Mutations in a nanobody modelled against an SGNH hydrolase-type esterase

The target is an SGNH hydrolase-type esterase domain-containing protein from Pseudomonadota.

Target sequence: MKTPYSTTTPSPSFLLLGDSNAGPIGKAAQARGLMACGGPLGAGRDFNVDFLVAQPGDVGFRDTEMDQRYRQALELAGVARLEELSVPLVSTLGMSVHFLASRPNWHCYQDESGEFDAGFLGGPLFESIIEEMSRYALAFYERVLGLGIRVLVVLPPQRVPEFSDARVFIAAQEVLIRRLRELGVELIDVRDAANGEDGWQAPRFCEIDDPLHGNLAFGELIVEALLPRLAQPQWA

Starting nanobody, numbered sequentially along the chain: QVQLQESGGGLVQAGGSLRLSCVASGRDPDFRFAVWFRQAPGKERKFVAAIRIREEQYAESVKGRFTISRDNAKNTVHLQMNSLKPEDTAVYYCHSLFIAQGWLYWGKGTQVTVSS

Folding the sequences together gives this model.
Amino acid sequence: MKTPYSTTTPSPSFLLLGDSNAGPIGKAAQARGLMACGGPLGAGRDFNVDFLVAQPGDVGFRDTEMDQRYRQALELAGVARLEELSVPLVSTLGMSVHFLASRPNWHCYQDESGEFDAGFLGGPLFESIIEEMSRYALAFYERVLGLGIRVLVVLPPQRVPEFSDARVFIAAQEVLIRRLRELGVELIDVRDAANGEDGWQAPRFCEIDDPLHGNLAFGELIVEALLPRLAQPQWA
Amino acid sequence: QVQLQESGGGLVQAGGSLRLSCVASGRDPDFRFAVWFRQAPGKERKFVAAIRIREEQYAESVKGRFTISRDNAKNTVHLQMNSLKPEDTAVYYCHSLFIAQGWLYWGKGTQVTVSS
Repeated sequence: MKTPYSTTTPSPSFLLLGDSNAGPIGKAAQARGLMACGGPLGAGRDFNVDFLVAQPGDVGFRDTEMDQRYRQALELAGVARLEELSVPLVSTLGMSVHFLASRPNWHCYQDESGEFDAGFLGGPLFESIIEEMSRYALAFYERVLGLGIRVLVVLPPQRVPEFSDARVFIAAQEVLIRRLRELGVELIDVRDAANGEDGWQAPRFCEIDDPLHGNLAFGELIVEALLPRLAQPQWA
Repeated sequence: QVQLQESGGGLVQAGGSLRLSCVASGRDPDFRFAVWFRQAPGKERKFVAAIRIREEQYAESVKGRFTISRDNAKNTVHLQMNSLKPEDTAVYYCHSLFIAQGWLYWGKGTQVTVSS
């Protein structure tokens, strides 16, 4: 009588796509024994331009290397096309808000003292500009949701480099949070755990000698927030 | 490279009308978002009107008098200005986002002068 061998490949826990901020999430997930299929596809600014290619039952990425990384993530998840996915998408794609807040983008809306008119930040014109700057990222999420895939979007590190306007960063992030919720995206928001008293990300969650990124400890906070969400059915 | 060109400015008597146009030229004709600003002499630039696909927004000082519209087939945005007042005297600038070629483009402006 033959004893059967159990040869098990870990089952995918989620598809992971995004900018460089997906890296710490993937590493932290692996340390927890979760199979995160994928990781960074490109730089954050790559998702603020026309990156998206429409395809039946799927998406494509205009940049060849980005598309290759995407296809490798799908292969790891055991599917050929996005519509076949049976696990959630966890994503940082389009959430590099510091690029939207780049100072040169906003000088035309400031007076000579560098101040905005009262009510501009978070007002209707401002919201329209942020939506247009983010339209391809929003279209990506709308497409993925339209394929019946659950989407969880992770907020970026609350860090603002010198070339970005901190006021715009805060206001733009709130616009994106509202728009993503309206689309049906679930948000992973660890700001209460990651931020210090000044409202910015605490140094222990910040990558050393890097003005933008969170470190592995930040990735661990995100995975801790993901775990109870991944255990819940999306709908009842 | 995308360029924006305003036209239709000029001298008009108070109570009159003008129609401004902003034509986008270049490789990508997707003129999905446009904003008109104006700048009076010695003053700061002020928002006038904005248009997206089917949404329009107006400054309070021009509501009911100005209408923004778009002709996608011609990559053109218009600002119809009725019941003009001397306070509307300014250089009018077209501003847009052409995401495929970058962000935040401006035209060179067109002068509108409203005499009393």

All structures and effects on binding are computational calls from modelling of the interface, not measurements.

Step 1 introduces D30E/R52Y, after which the binder is predicted to bind more tightly. In CDR2, R52 had formed a salt bridge with target E131 and rested against S128. Y52 gives up the charge pair and lays its ring against target P124, L125 and S128, a largely nonpolar patch of helix that plausibly suits an aromatic group. In CDR1, E30 loses the salt bridge that D30 made with target R135. The design thus advances despite losing these ionic contacts, and becomes the reference for the next step.

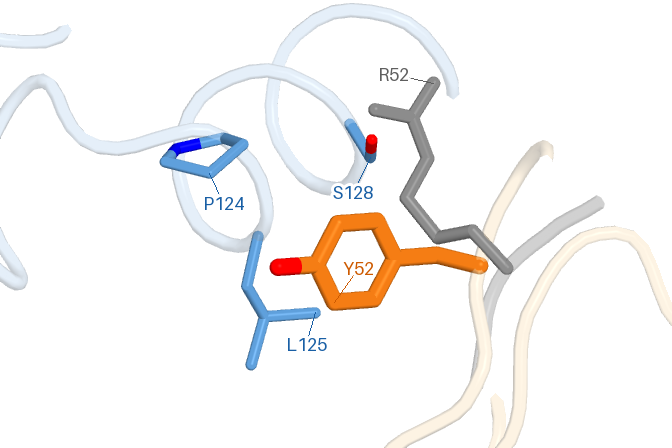
R52Y beside target P124, L125 and S128, with the old binder laid onto the new pose, the old side chain in gray, the new one in orange and target residues in blue. Only one of the repeated predictions is pictured each time, with dashes for its possible hydrogen bonds; the text follows the consensus of the predictions, so the two can differ.

Step 2 tests E55I/H95W/I99L/L104Y, and predicted affinity worsens sharply. In the reference, CDR3 residue I99 lies against target E132, M133, R135 and Y136, and L104 against target N105. Binder E55 only grazes target P124, as H95 does C108 and Y109. The mutant cannot be placed on the target with confidence, so there are no new contacts to compare. Added bulk at 95 and 104 may crowd the interface, but no single mutation can be blamed. The reference is unchanged.

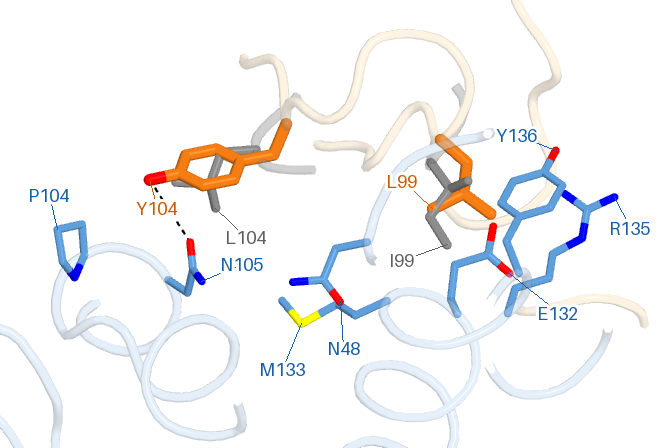
I99L and L104Y with target N48, P104, N105, E132, M133, R135 and Y136.

In step 3, Q57F/W103F is predicted to improve binding. Q57 in CDR2 had only brushed target L125, whereas F57 covers P124, L125 and S128. Binder Y52 leaves P124 and L125 and now meets target E132, while F33 gains contact with L125. In CDR3, the smaller F103 has less contact with target N105 than W103 had. The gain may therefore come from fuller aromatic coverage of the proline and leucine, although neither mutation is tested alone. Both are carried forward.

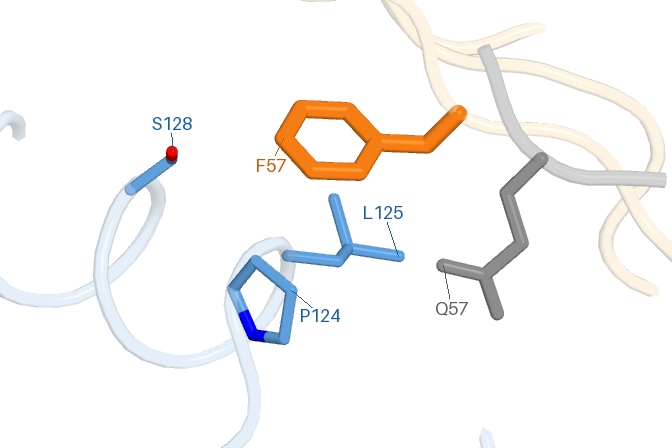
Q57F with target P124, L125 and S128.

Step 4 makes F57P/L97F, and the binder is expected to bind much more loosely. No reliable pose is obtained. Proline removes the ring that covered target P124, L125 and S128, and also constrains the backbone. Phenylalanine at CDR3 position 97 may be too large for the space that leucine fills against target I129 and E132. Either could account for the result, and the step 3 design remains the reference.

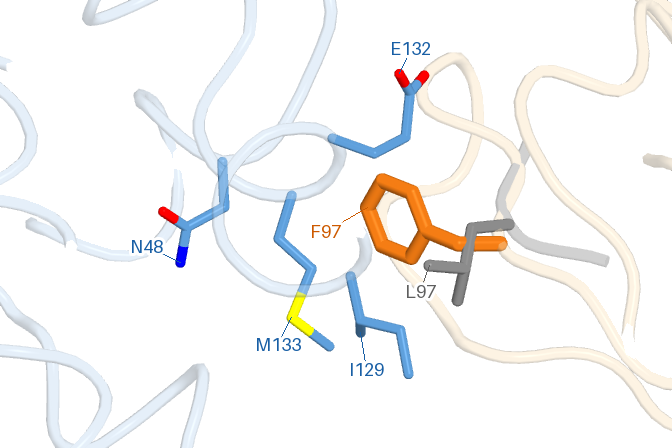
L97F with target N48, I129, E132 and M133.

Step 5 tests L97I/L104N, and predicted affinity improves. I97 keeps an aliphatic side chain against the target helix, touching E132 and M133 where leucine touched I129 and E132. N104 gives up the contact of L104 with target N105 and only skims P104, and binder F33 loses its contact with target E132. These contacts do not readily explain the improvement. The double mutant becomes the reference.

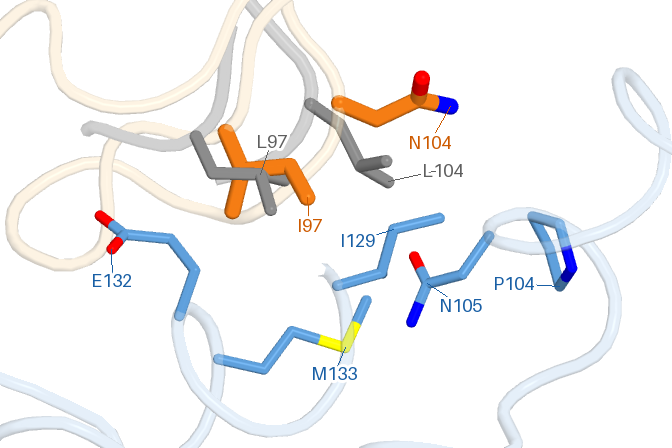
L97I and L104N with target P104, N105, I129, E132 and M133.

In step 6, E30D/E56T/I99A improves modelled binding. Restoring the original D30 adds contact with target R135, although E30 also forms a salt bridge with it in the current reference. Position 56 has no consistent target contact with either side chain. A99 keeps only target Y136 from the broad surface that I99 touched, which also included V49, E132, M133 and R135. A smaller residue may let CDR3 settle more comfortably, but its effect cannot be separated from the others. All three mutations are retained.

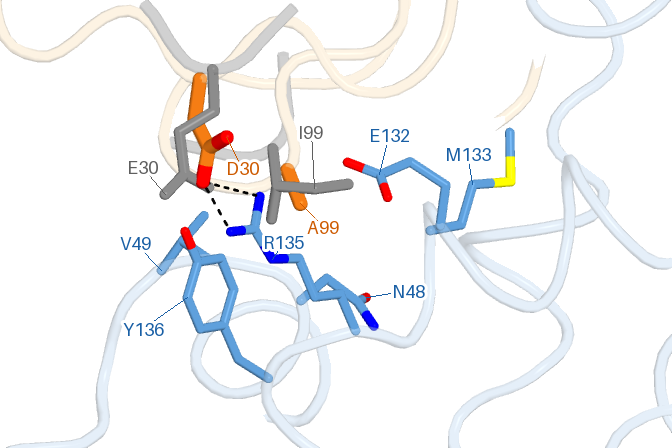
I99A and E30D with target N48, V49, E132, M133, R135 and Y136.

Step 7 introduces D30N/Y52V, after which the binder is predicted to bind far more loosely. Neutral N30 loses the salt bridge with target R135. V52 still touches target S128 and E132 but no longer reaches E131. Binder F33 also loses target L125, I97 loses E132 and F103 loses N48. Because step 1 tolerated loss of the same salt bridge, removal of the tyrosine is the more plausible cause, though this is an inference. The step 6 design stays as the reference.

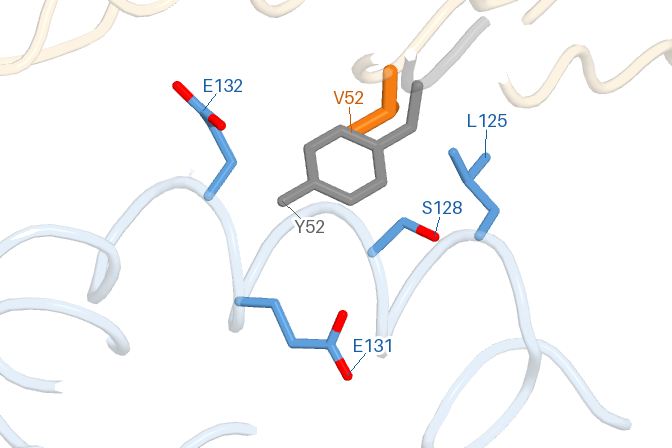
Y52V with target L125, S128, E131 and E132.

Step 8 tests Y52F/F57V, and predicted affinity falls steeply. V57 retains target L125 but leaves P124 and S128. F52, lacking the hydroxyl, loses target E131 and picks up L125 and I129. The whole pose shifts: binder I53 arrives at target E132 and R135, while R32 loses a salt bridge with E132 and F33 loses L125. The reference's pair of rings may help to fix the nanobody's position along this helix, and the new contacts evidently do not compensate. Neither mutation is kept.

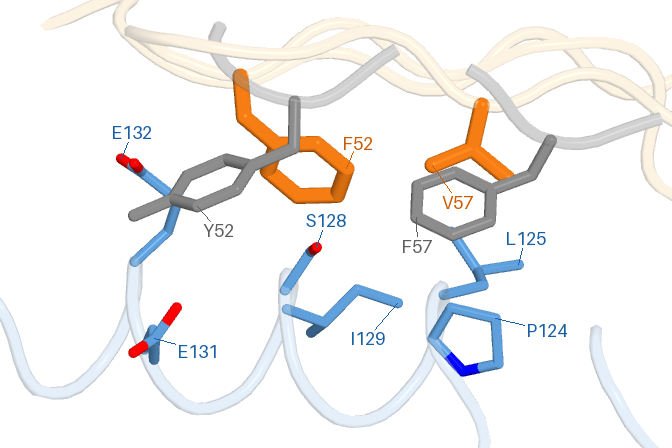
Y52F and F57V with target P124, L125, S128, I129, E131 and E132.

In step 9, A50M/F103V is predicted to weaken binding greatly. In the current reference, F103 nestles among target N48, L100, N105 and M133, whereas V103 makes no lasting contact. In CDR2, M50 reaches target L125 and S128, extending the marginal contact of alanine with L125. Vacating the partly hydrophobic site around position 103 is a plausible cause, though crowding by the methionine cannot be excluded. The reference is unchanged.

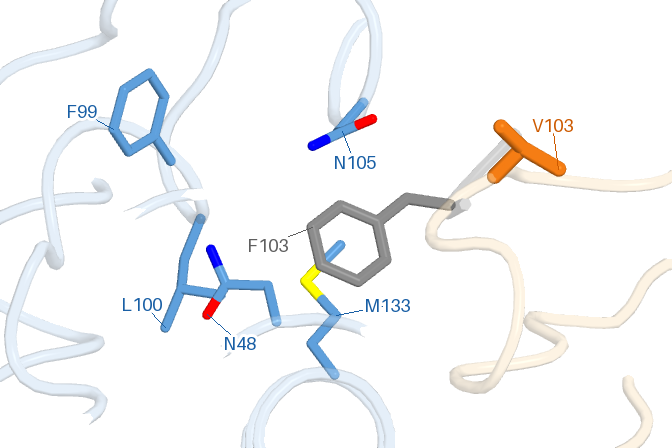
F103V with target N48, F99, L100, N105 and M133.

Step 10 makes F98R/A100G/G102K/N104F, all in CDR3, and the binder is expected to bind more tightly. N104 had only skimmed target P104 and N105, while F104 lies against N105, C108, Y109 and M133, where sulfur-containing and aromatic side chains suit a nonpolar ring. G100 trades the contacts of alanine with target D50 and Y136 for a backbone-to-backbone hydrogen bond with N48. R98 only grazes target E132, and K102 has no steady partner. Elsewhere, binder Y52 gains a hydrogen bond to target E132, while I97 loses E132 and M133. The new ring and hydrogen bonds offer a reasonable explanation, but credit belongs to the set, which becomes the reference.

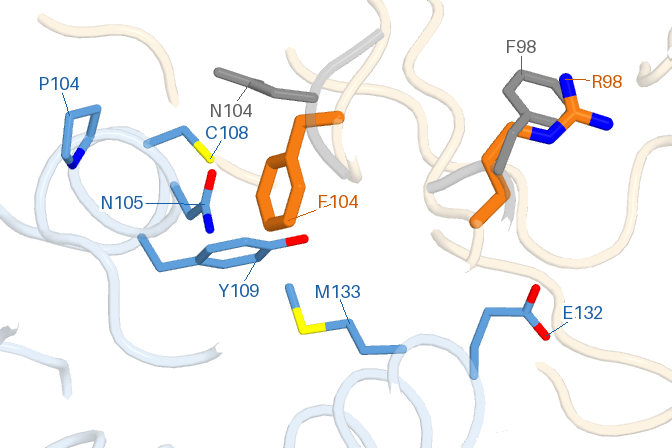
N104F and F98R with target P104, N105, C108, Y109, E132 and M133.

Step 11 tests Y52Q/F57R/F103Y/F104I, and predicted affinity worsens markedly. Q52 loses the hydrogen bond to target E132 and only brushes the helix. R57 replaces the ring contacts with hydrogen bonds to target S128 and the P124 backbone. Y103 leaves target N48 and M133, and I104 keeps only N105. Polar bonds from position 57 are apparently not enough to offset so much lost aromatic contact. The step 10 design remains the reference.

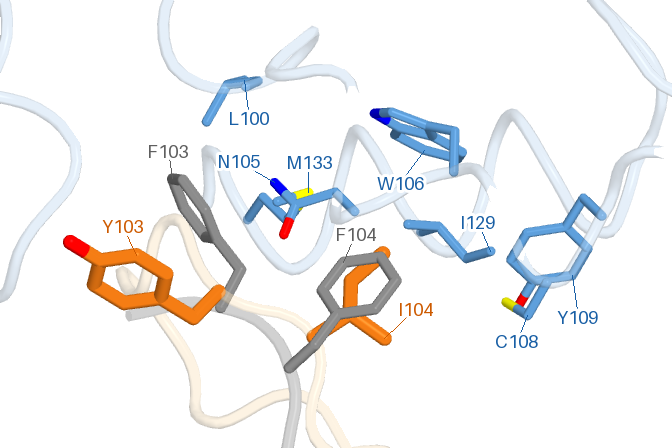
F104I and F103Y with target L100, N105, W106, C108, Y109, I129 and M133.

In step 12, F57V/F104Y strongly weakens modelled binding. As in step 8, V57 touches only target L125. Y104 loses target C108, Y109 and M133 and scarcely meets N105, perhaps because its hydroxyl is poorly accommodated where the phenylalanine ring sits. The hydrogen bond from binder Y52 to target E132 also disappears, as does the contact of F103 with N48. V57 and Y104 have each now appeared in two poorer combinations, but neither has been isolated. Both are discarded.

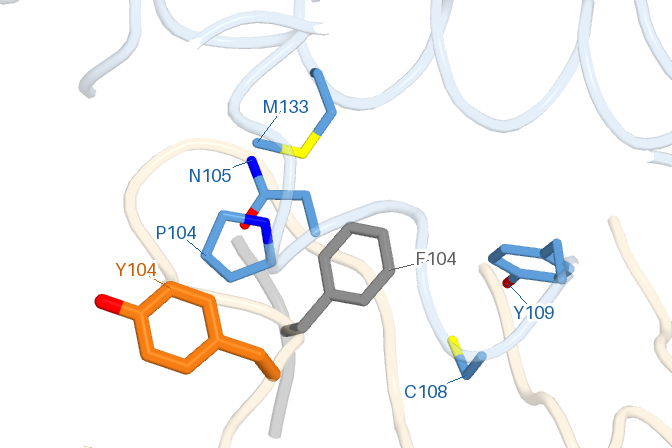
F104Y with target P104, N105, C108, Y109 and M133.

Step 13 introduces P29A/Q101P, after which the binder is predicted to bind about as before. CDR1 position 29 has no steady target contact as either residue. In CDR3, P101 rests against target V49, where glutamine only brushed R45 and V49. Binder F104 gains target I129 and A99 loses M133. These small exchanges bring no evident net benefit, and the reference stands.

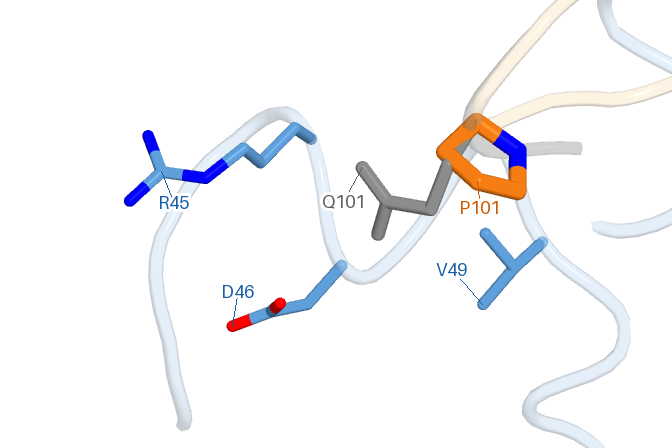
Q101P with target R45, D46 and V49.

Step 14 tests I97T/F103L, and predicted affinity drops substantially. T97 preserves the contact with target I129 and adds M133, although it brings a hydroxyl next to these nonpolar residues. L103 loses target N48 and M133 and only grazes N105, and binder Y52 again loses its hydrogen bond to target E132. Together with the valine and tyrosine variants, this suggests that position 103 needs the shape of phenylalanine as well as hydrophobicity. The mutations are not adopted.

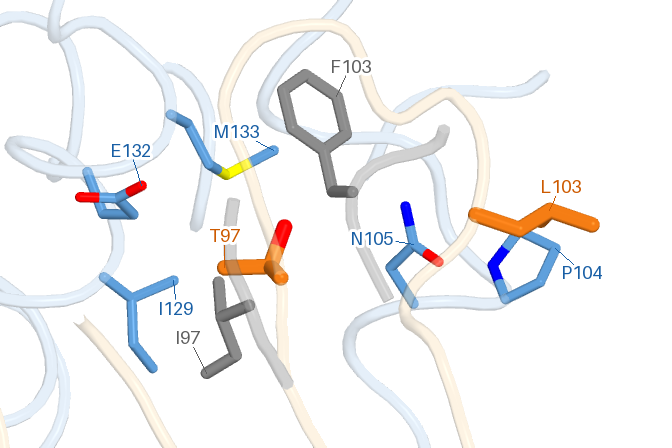
F103L and I97T with target P104, N105, I129, E132 and M133, with the old binder laid onto the new pose.

In step 15, E55S/Q101P has essentially no effect on predicted binding. In CDR2, S55 loses the hydrogen bond that E55 makes with target S128, and P101 again meets target V49. Since both designs containing P101 perform like the reference, that hydrogen bond appears dispensable, unless the two changes offset each other. The reference is retained.

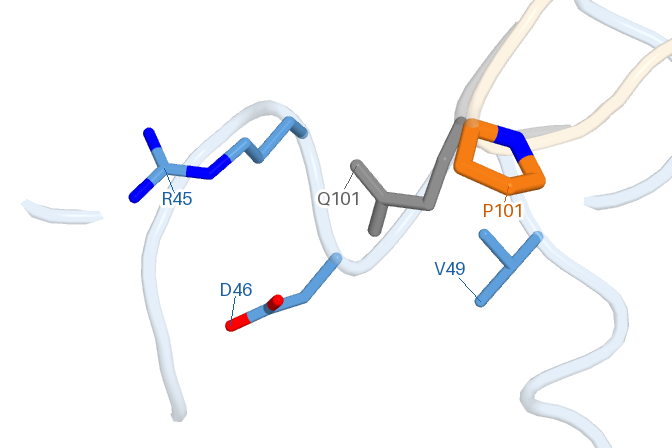
Q101P with target R45, D46 and V49.

The best design overall is that of step 10. It has a confidently modelled interface and is predicted to bind far better than the starting nanobody, from which it differs by R52Y/E56T/Q57F/L97I/F98R/I99A/A100G/G102K/W103F/L104F.

Final sequence: QVQLQESGGGLVQAGGSLRLSCVASGRDPDFRFAVWFRQAPGKERKFVAAIYIRETFYAESVKGRFTISRDNAKNTVHLQMNSLKPEDTAVYYCHSIRAGQKFFYWGKGTQVTVSS

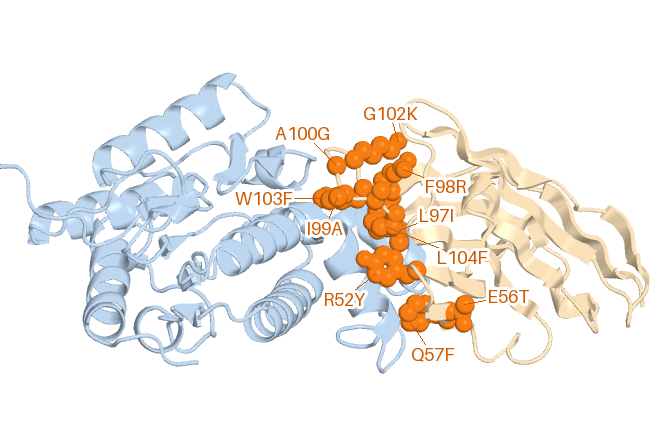
The final complex, with the target in pale blue, the binder in pale orange and side chains that differ from the start as orange spheres.

For this target, the predictions favor aromatic coverage of two neighboring helical surfaces. On one, binder F57 covers target P124, L125 and S128, and Y52 lies against S128 while hydrogen bonding to E132, supported by the unchanged F33 and F47. On the other, binder F104 meets target N105, C108, Y109 and M133, flanked by framework F37 and W106, while F103 spans target N48 and M133. The favored CDR3 also has an aliphatic residue at 97 against target I129, and small residues at 99 and 100, whose backbones hydrogen bond to target E132 and N48. Binder positions 29, 55 and 101 appear tolerant of the substitutions in steps 13 and 15, and the starting salt bridges to target E131 and R135 seem inessential.

The predictions disfavor designs that replace Y52, exchange F57 for valine, proline or arginine, or substitute an aliphatic residue or tyrosine for F103 or F104. Phenylalanine and threonine at 97 also appear only in poorer designs. Because every step combines mutations, these preferences are inferences, best supported where different combinations point the same way.